# Nanobody design against a Ruoffia GIY-YIG nuclease family protein

The target is a GIY-YIG nuclease family protein from Ruoffia, possibly a single domain of it. The binder is a nanobody, numbered sequentially rather than by an antibody scheme. All structures and binding outcomes here come from computation, not measurement.

Target sequence: MDKKSRKQLINEYKNRKPEMGIISIKNNSTKERFLDISKSIQADLNSHRFKLKANWHPNHRIQVIWNEHSEADFEFSVIKELEYEDSTVDYTEKLEAILMECLEADHYASRLNKE

Starting nanobody: QVQLQESGGGLVQAGGSLRLSCAASGGTSSISFMAWFRQAPGKAREFAAGIDLSTGITDYEDSVKGRFTISRDNAKNTMYLQMNSLKPEDTAVYYCAARDEDDDDEPDPGPRVKYWGKGTQVTVSS

Computed backbone of the complex, before any changes:
């Protein structure tokens, strides 16, 4: 080892292989579900929550319903995980394919990252 | 009420570093979120980094993750943006922004910032 601690090496490994998949932000009152691909699930969910709470989210529709409803009406979740081995590979196309399947399956779903 | 004052901008070579400061004064006790926005020539003003003052949770635009770090000095009501590994595309006017918790404003297409600073120019040369 290059003189790094075992704890430091474990943390570097964890940071290199984030969970990927399809994230979902759903309002239970309107049934609307906003979906996006994610190459770092928890980081992306935290970022969306931050922007919604700050009233700075770029998706106009989700920001409107966030402002009109209680935060408790929203569920932040992962609806599909992508298993992968090589973190250097670009999984955008695989993630987009999974996203399209999720969108086709749910009448109330729309893309978070398209306005 | 709330006044925001930026400092620390300037001219720097690519690969260099700058630290921006934003001092908040006035009725600052209600401020719940602070952020840096930036506006490159000919472009819209865009979010770069932000911090939730109650939780300490931060957020970054993808193009600055790993290079920029937002922080706060609780004792001075000052927010900082440490900018490392600067690139020419980071050239912009950087604005300090703040929002309190007490407003549910009607949505609009842009960011809904309650208080803006005057901006500070950052220029990164190749």
């Amino acid at each position: 080892m290059d003189k790094k601690s075992r704890k430091q090496l474990i943390n570097e490994y964890k940071n290199r292989k984030p969970e990927m998949g399809i994230i979902s932000i759903k309002n239970n009152s309107t049934k609307e579900r906003f979906l996006d691909i994610s190459k770092s699930i928890q980081a992306d969910l935290n970022s969306h929550r931050f922007k919604l709470k700050a009233n700075w989210h770029p998706n106009h529709r989700i920001q409107v319903i966030w402002n009109e409803h209680s935060e408790a009406d929203f569920e932040f979740s992962v609806i599909k995980e992508l298993e992968y081995e090589d973190s250097t590979v670009d999984y955008t196309e695989k993630l987009e394919a999974i996203l399209m399947e999720c969108l086709e399956a749910d009448h109330y779903a729309s893309r978070l990252n398209k306005e | 009420q709330v006044q925001l004052q930026e400092s620390g901008g300037g001219l720097v070579q690519a690969g260099g570093s700058l630290r921006l400061s934003c001092a908040a004064s006035g009725g600052t006790s209600s401020i719940s979120f602070m952020a840096w926005f930036r506006q490159a020539p000919g472009k819209a003003r865009e979010f770069a980094a932000g911090i939730d003052l109650s939780t300490g949770i931060t957020d970054y635009e993808d193009s600055v993750k790993g290079r920029f770090t937002i922080s706060r000095d609780n004792a001075k009501n000052t927010m900082y943006l440490q900018m490392n590994s600067l690139k020419p595309e980071d050239t912009a006017v950087y604005y300090c922004a703040a929002r309190d918790e007490d407003d549910d404003d009607e949505p609009d297409p842009g960011p809904r910032v309650k208080y803006w600073g005057k901006g500070t120019q950052v220029t990164v040369s190749s």

The site was a helical stretch of the target containing Ser47, Phe50, Lys51, Lys53 and Ala54, followed by loop residues Asn55 and Trp56. The starting nanobody, which served as the first lead, met it with all three CDRs and framework residues Phe37 and Phe47.

## F33A and D108Y

With F33A and D108Y, the binder ended up with far worse predicted binding. In CDR1, Phe33 had rested against the target's Phe50, Lys53, Ala54 and Trp56, while Asp108 in CDR3 had no stable contact. The variant had no reliable pose. Losing the ring may have left a gap, though neither mutation was tested alone.

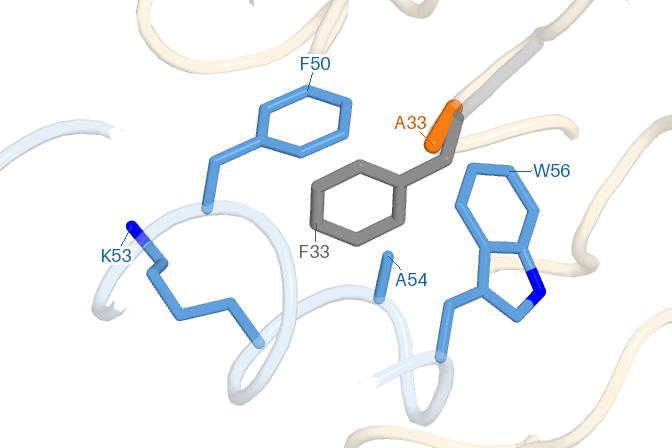
F33A laid onto the earlier pose beside target Phe50, Lys53, Ala54 and Trp56, with the old side chain gray, the new one orange and target residues blue. The close-ups each come from a single predicted structure, whose polar contacts are dashed; only those that persist from model to model count as bonds in the text.

## V113K and K114Q

Carrying V113K and K114Q in CDR3, the binder was greatly improved in predicted binding and became the current lead. Val113 had packed against target Trp56, whereas Lys113 held no lasting contact. Position 114 went the other way: lysine had been unengaged, but glutamine hydrogen-bonded to Trp56. The pose shifted, and binder Phe47 left that tryptophan. A neutral amide may suit this loop's edge, although the mutations share the credit.

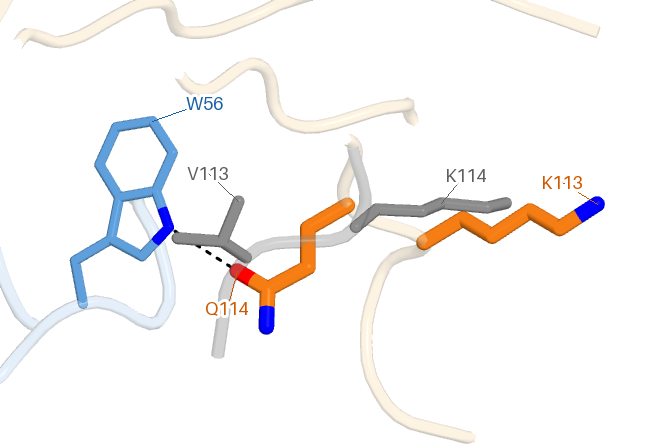
V113K and K114Q near target Trp56, with the old binder laid onto the new pose.

## R99Y and R112T

R99Y and R112T, both in CDR3, badly hurt predicted binding. Arg99 had hydrogen-bonded to the backbone of target Ala54 and lain against Ala54, Asn55 and Trp56, while Arg112 only grazed Asn55. No dependable pose emerged. A rigid ring may fit poorly where arginine could bend.

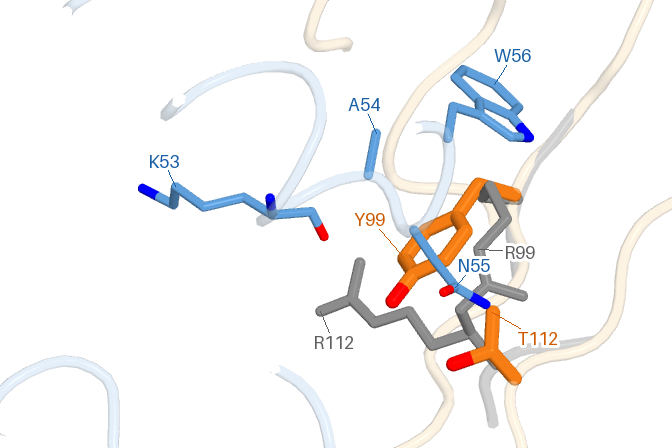
R99Y and R112T laid onto the earlier pose, with target Lys53, Ala54, Asn55 and Trp56.

## G56D, R99V and R112P

Carrying G56D, R99V and R112P, the modelled complex appeared far less stable than the current lead. Binder Gly56 in CDR2 had made no consistent contact. Valine could not supply Arg99's hydrogen bond, and replacing a glycine and adding a proline may have restricted both loops. With the pose uncertain, the cause remained open.

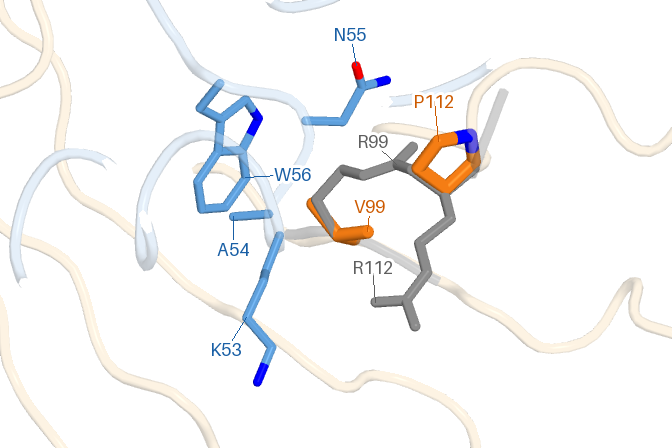
R99V and R112P laid onto the earlier pose, with target Lys53, Ala54, Asn55 and Trp56.

## A35S, I51E and A98G

As for A35S, I51E and A98G, the binder ended up with worse predicted binding. Ala35 in CDR1 had packed against target Trp56 and Ala98 in CDR3 had brushed it, and both contacts vanished. Glu51 in CDR2 skimmed target Phe50, as isoleucine had.

In the shifted pose, binder Phe47 traded target Lys51 for Ala54 and Trp56, and binder Asp52 formed a salt bridge with Lys53. However, binder Phe33 lost Trp56, and Asp59 lost its hydrogen bond to target Ser47. The tryptophan may prefer small nonpolar neighbours.

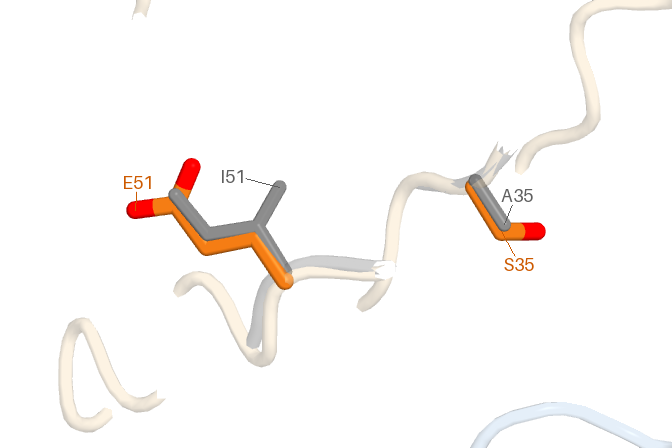
A35S and I51E, with the old binder laid onto the new pose and no target residue close enough to draw.

## G50F, I51L and D59T

With G50F, I51L and D59T in CDR2, the binder was severely impaired in predicted binding and could not be placed reliably. Binder Gly50 and Ile51 had lightly touched target Phe50. Asp59 had packed against Ser47 and Phe50, hydrogen-bonded to Ser47 and paired with Lys51. Threonine removed that charge, and a ring replacing glycine may have crowded the interface.

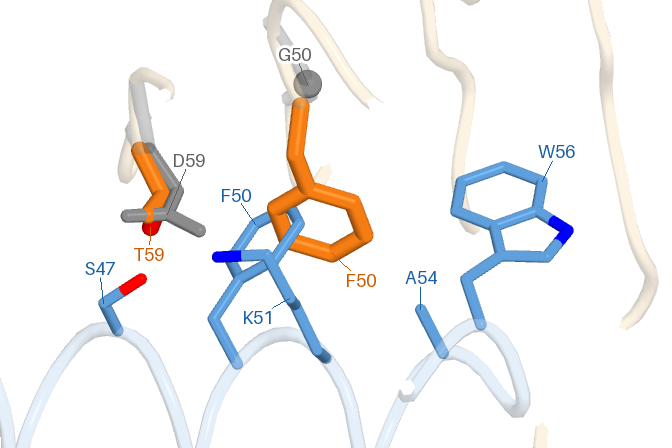
D59T and G50F laid onto the earlier pose, with target Ser47, Phe50, Lys51, Ala54 and Trp56.

## F33L and I57L

F33L and I57L sharply weakened predicted binding. Leucine replaced both the ring spanning target Phe50 and Trp56 and a CDR2 isoleucine at the fringe of Phe50. The binder found no convincing pose, so contacts could not explain why such conservative mutations fared so poorly.

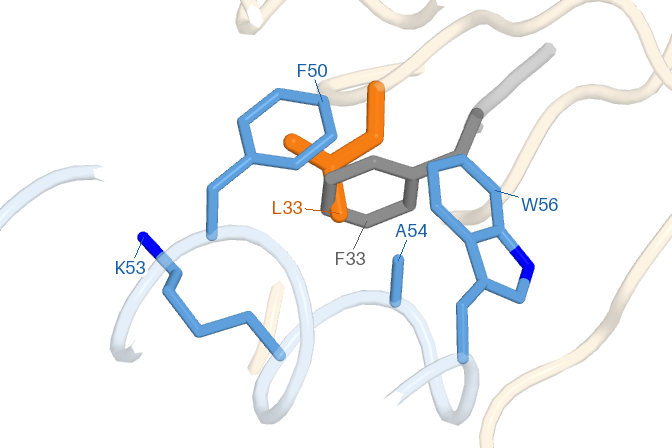
F33L with target Phe50, Lys53, Ala54 and Trp56.

## F33W and A35V

Carrying F33W and A35V, the predicted complex appeared much less stable than the current lead. Both mutations enlarged CDR1 side chains that already touched target Trp56. Overfilling that space was plausible, but there was no trustworthy pose to confirm it.

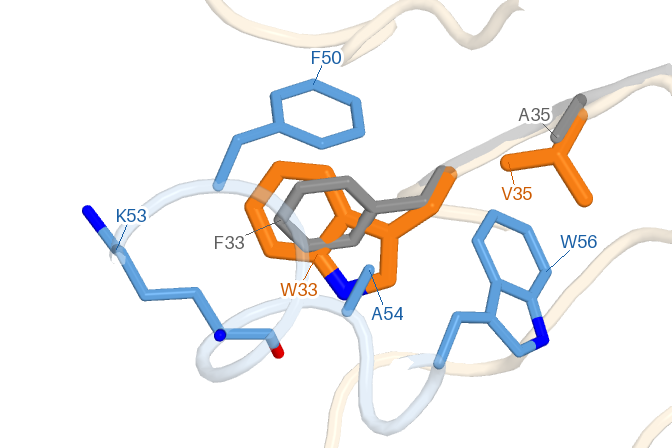
F33W and A35V laid onto the earlier pose, with target Phe50, Lys53, Ala54 and Trp56.

## D52Y and R99Y

With D52Y and R99Y, the binder was expected to bind far worse, and its placement was uncertain. Asp52 in CDR2 had made only slight contact with target Phe50. Tyr99 again displaced the arginine bonded to target Ala54, adding to the suspicion that a ring fitted poorly there.

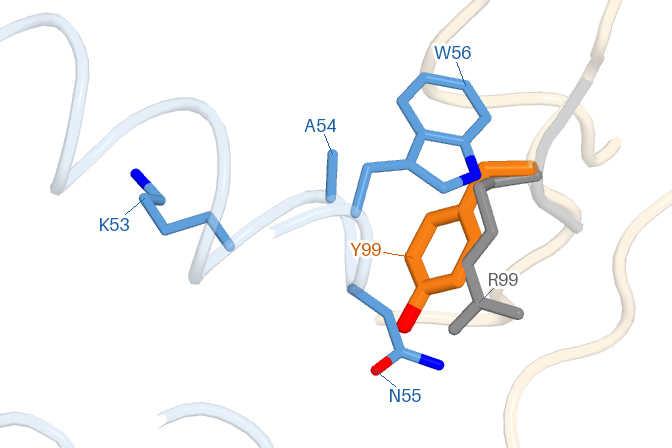
R99Y laid onto the earlier pose, with target Lys53, Ala54, Asn55 and Trp56.

## F33L, D52V and I57F

Carrying F33L, D52V and I57F, the binder was heavily impaired in computed binding. All three original residues had bordered target Phe50, Phe33 closely and the others marginally. No credible pose remained, suggesting that a more hydrophobic CDR2 was not enough to secure this patch.

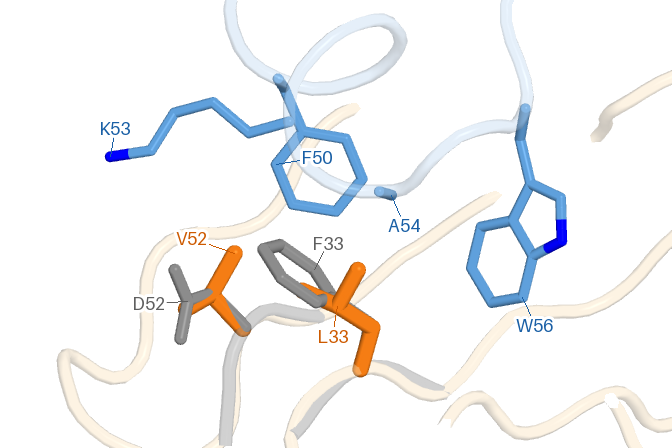
F33L and D52V laid onto the earlier pose, with target Phe50, Lys53, Ala54 and Trp56.

## A98Y and R99I

A98Y and R99I did great harm to predicted binding, leaving no reliable pose. Tyrosine added bulk where alanine had just reached target Trp56, and isoleucine gave up Arg99's hydrogen bond to Ala54. The base of CDR3 may have lacked room for ringed or branched side chains.

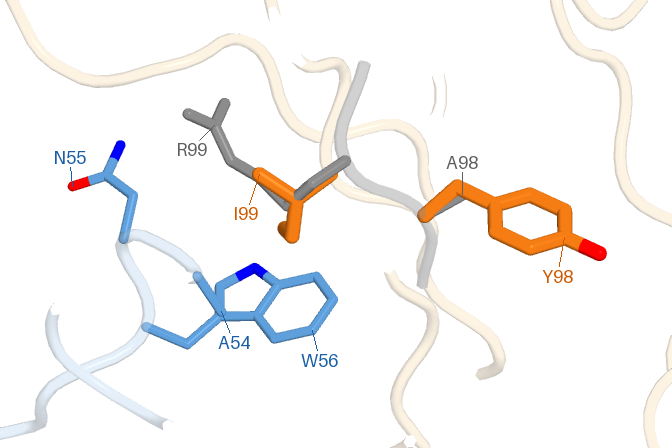
R99I and A98Y laid onto the earlier pose, with target Ala54, Asn55 and Trp56.

## I57M, D59W and R99L

With I57M, D59W and R99L, the modelled complex appeared far less stable than the current lead. Methionine replaced a marginal contact with target Phe50, while the other mutations removed the side chains bonded to Ser47, Lys51 and Ala54. Tryptophan may also have been too large beside the helix, but the pose was too uncertain to tell.

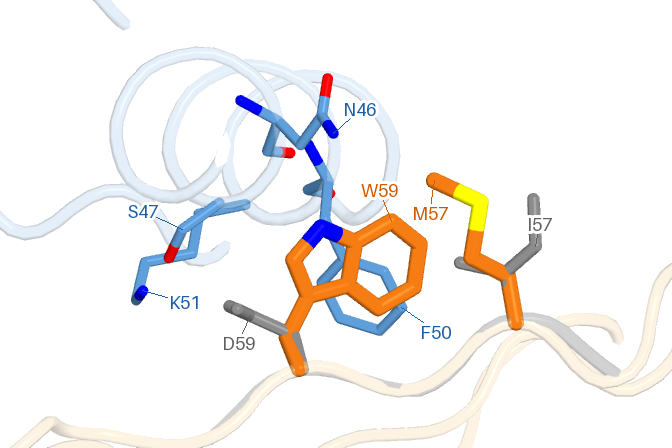
D59W and I57M laid onto the earlier pose, with target Asn46, Ser47, Phe50 and Lys51.

## F33A and I57Y

As for F33A and I57Y, the binder ended up with better predicted binding and became the current lead. Ala33 kept target Phe50 and Trp56 but released Lys53 and Ala54. Where isoleucine had hardly reached Phe50, Tyr57 packed against Asn46 and Phe50 and hydrogen-bonded to the Ser47 backbone.

Binder Asp52 settled against Phe50, and Arg99 moved its hydrogen bond from the Ala54 backbone to that of Lys53. Asp59 lost its salt bridge, while a like-charge approach between binder Asp62 and target Asp44 disappeared. Tyrosine's ring and hydroxyl may together have compensated for the smaller residue 33, help that the earlier F33A variant lacked.

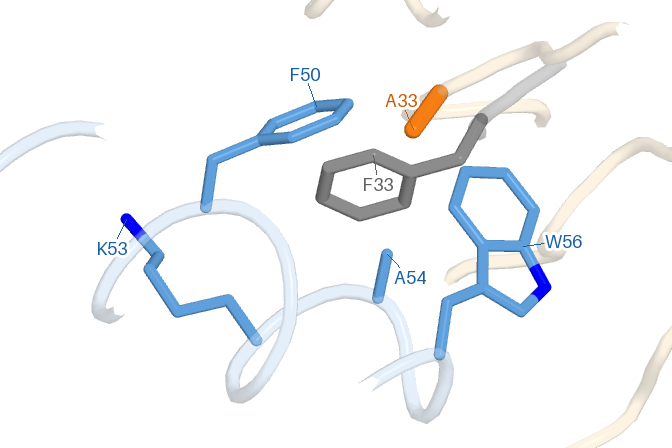
F33A with target Phe50, Lys53, Ala54 and Trp56.

## S32G, R99A and D108Y

Carrying S32G, R99A and D108Y, the binder was improved in predicted binding and became the current lead. Position 32 in CDR1 stayed out of steady contact, and the previously unengaged position 108 only grazed target Glu68. Ala99 gave up the hydrogen bond to Lys53 but still packed against Ala54 and Trp56.

Elsewhere in CDR3, Gly110 formed a backbone-to-backbone hydrogen bond with target Asn67, Pro111 packed against Asn67, and the Arg112 backbone bonded to Asn55. Gln114 lost its bond to Trp56. Alanine may have let the loop settle where larger replacements had not, though those were tried on an earlier lead. Both F33A and D108Y were now present, so their initial failure evidently depended on context.

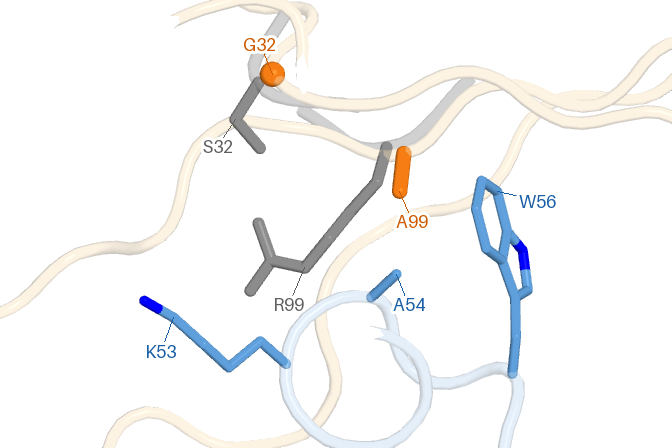
R99A and S32G with target Lys53, Ala54 and Trp56.

## I51F, Y57D and D59S

I51F, Y57D and D59S greatly weakened predicted binding. Asp57 lost tyrosine's contacts with target Asn46, Ser47 and Phe50. Ser59 preserved aspartate's contacts, and binder Phe51 still only skimmed Phe50, making the missing tyrosine the likeliest cause. In CDR3, Tyr108 gained packing against target Glu68, but Arg112's backbone bond and Gln114's packing with Asn55 were lost.

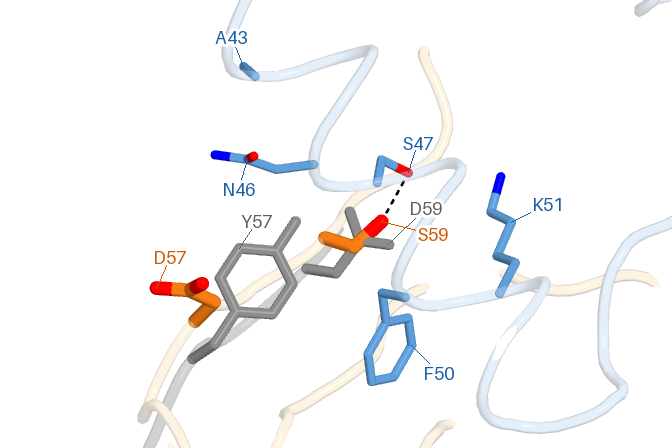
D59S and Y57D with target Ala43, Asn46, Ser47, Phe50 and Lys51.

## I51T, P107A and R112P

Carrying I51T, P107A and R112P, the predicted complex appeared far less stable than the current lead. Thr51 kept a faint contact with target Phe50, and Ala107 lost proline's light touch on His69 and Ser70. Arg112 had packed against Ala54 and hydrogen-bonded to the Lys53 backbone and to Asn55, whereas Pro112 merely brushed Trp56 and His57.

The pose shifted, taking binder Ala33 and Asp52 off Phe50 and Phe37 off Trp56. Proline lacks both arginine's donor groups and a backbone NH, which may have unfastened CDR3.

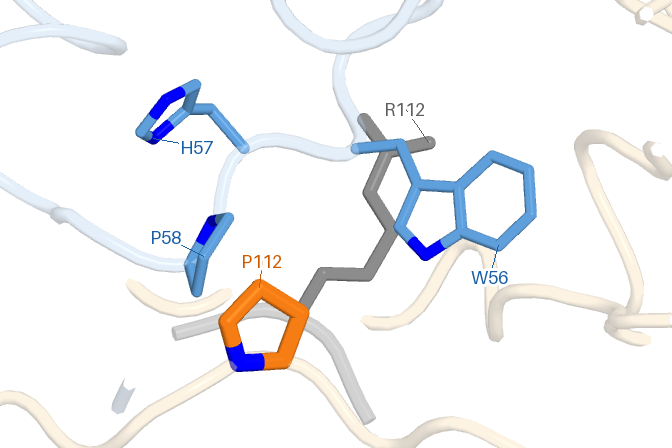
R112P near target Trp56, His57 and Pro58, with the old binder laid onto the new pose.

## The final design

The best design combined S32G, F33A, I57Y, R99A, D108Y, V113K and K114Q. It was predicted to bind far better than the start, with a confidently modelled interface.

Final nanobody: QVQLQESGGGLVQAGGSLRLSCAASGGTSSIGAMAWFRQAPGKAREFAAGIDLSTGYTDYEDSVKGRFTISRDNAKNTMYLQMNSLKPEDTAVYYCAAADEDDDDEPYPGPRKQYWGKGTQVTVSS

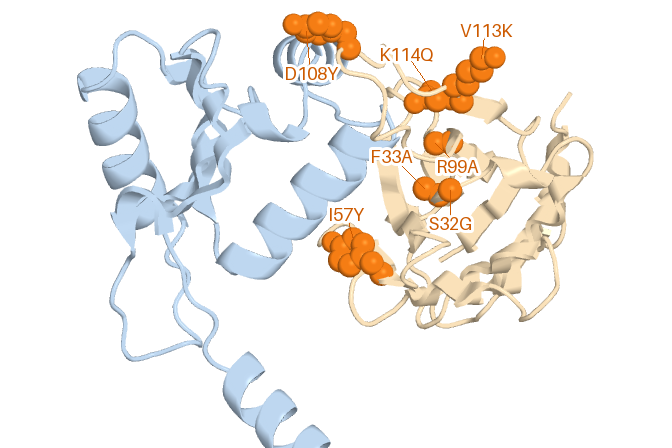
The whole final complex, with the target pale blue, the binder pale orange and side chains that differ from the start as orange spheres.

## What this target wants from a binder

The predictions favored close packing around target Phe50 and Trp56. Small nonpolar residues at binder positions 33, 35, 97 and 99, together with Phe37, surrounded Trp56. Ala33, Phe47, Asp52, Tyr57 and Asp59 covered Phe50. Position 57 appeared to need a ring with a hydrogen-bonding tip, and Ala33 succeeded only alongside it. Position 59 suited a small polar partner for target Ser47, while framework Glu61 paired with Lys51.

In CDR3, the predictions favored hydrogen-bond donors. Arg112 and Gln114 engaged the target backbone from Lys53 to Asn55, and Gly110 and Pro111 extended the interface to Asn67. Binder Asp102 and Asp104 remained near target Glu71, a possible repulsion that went untested.

The predictions argued against ringed or branched residues at 99, proline at 112, aspartate at 57, added bulk at 33, 35, 50 or 59, and replacing Ile51. Because every variant combined mutations, each of these preferences remains an inference.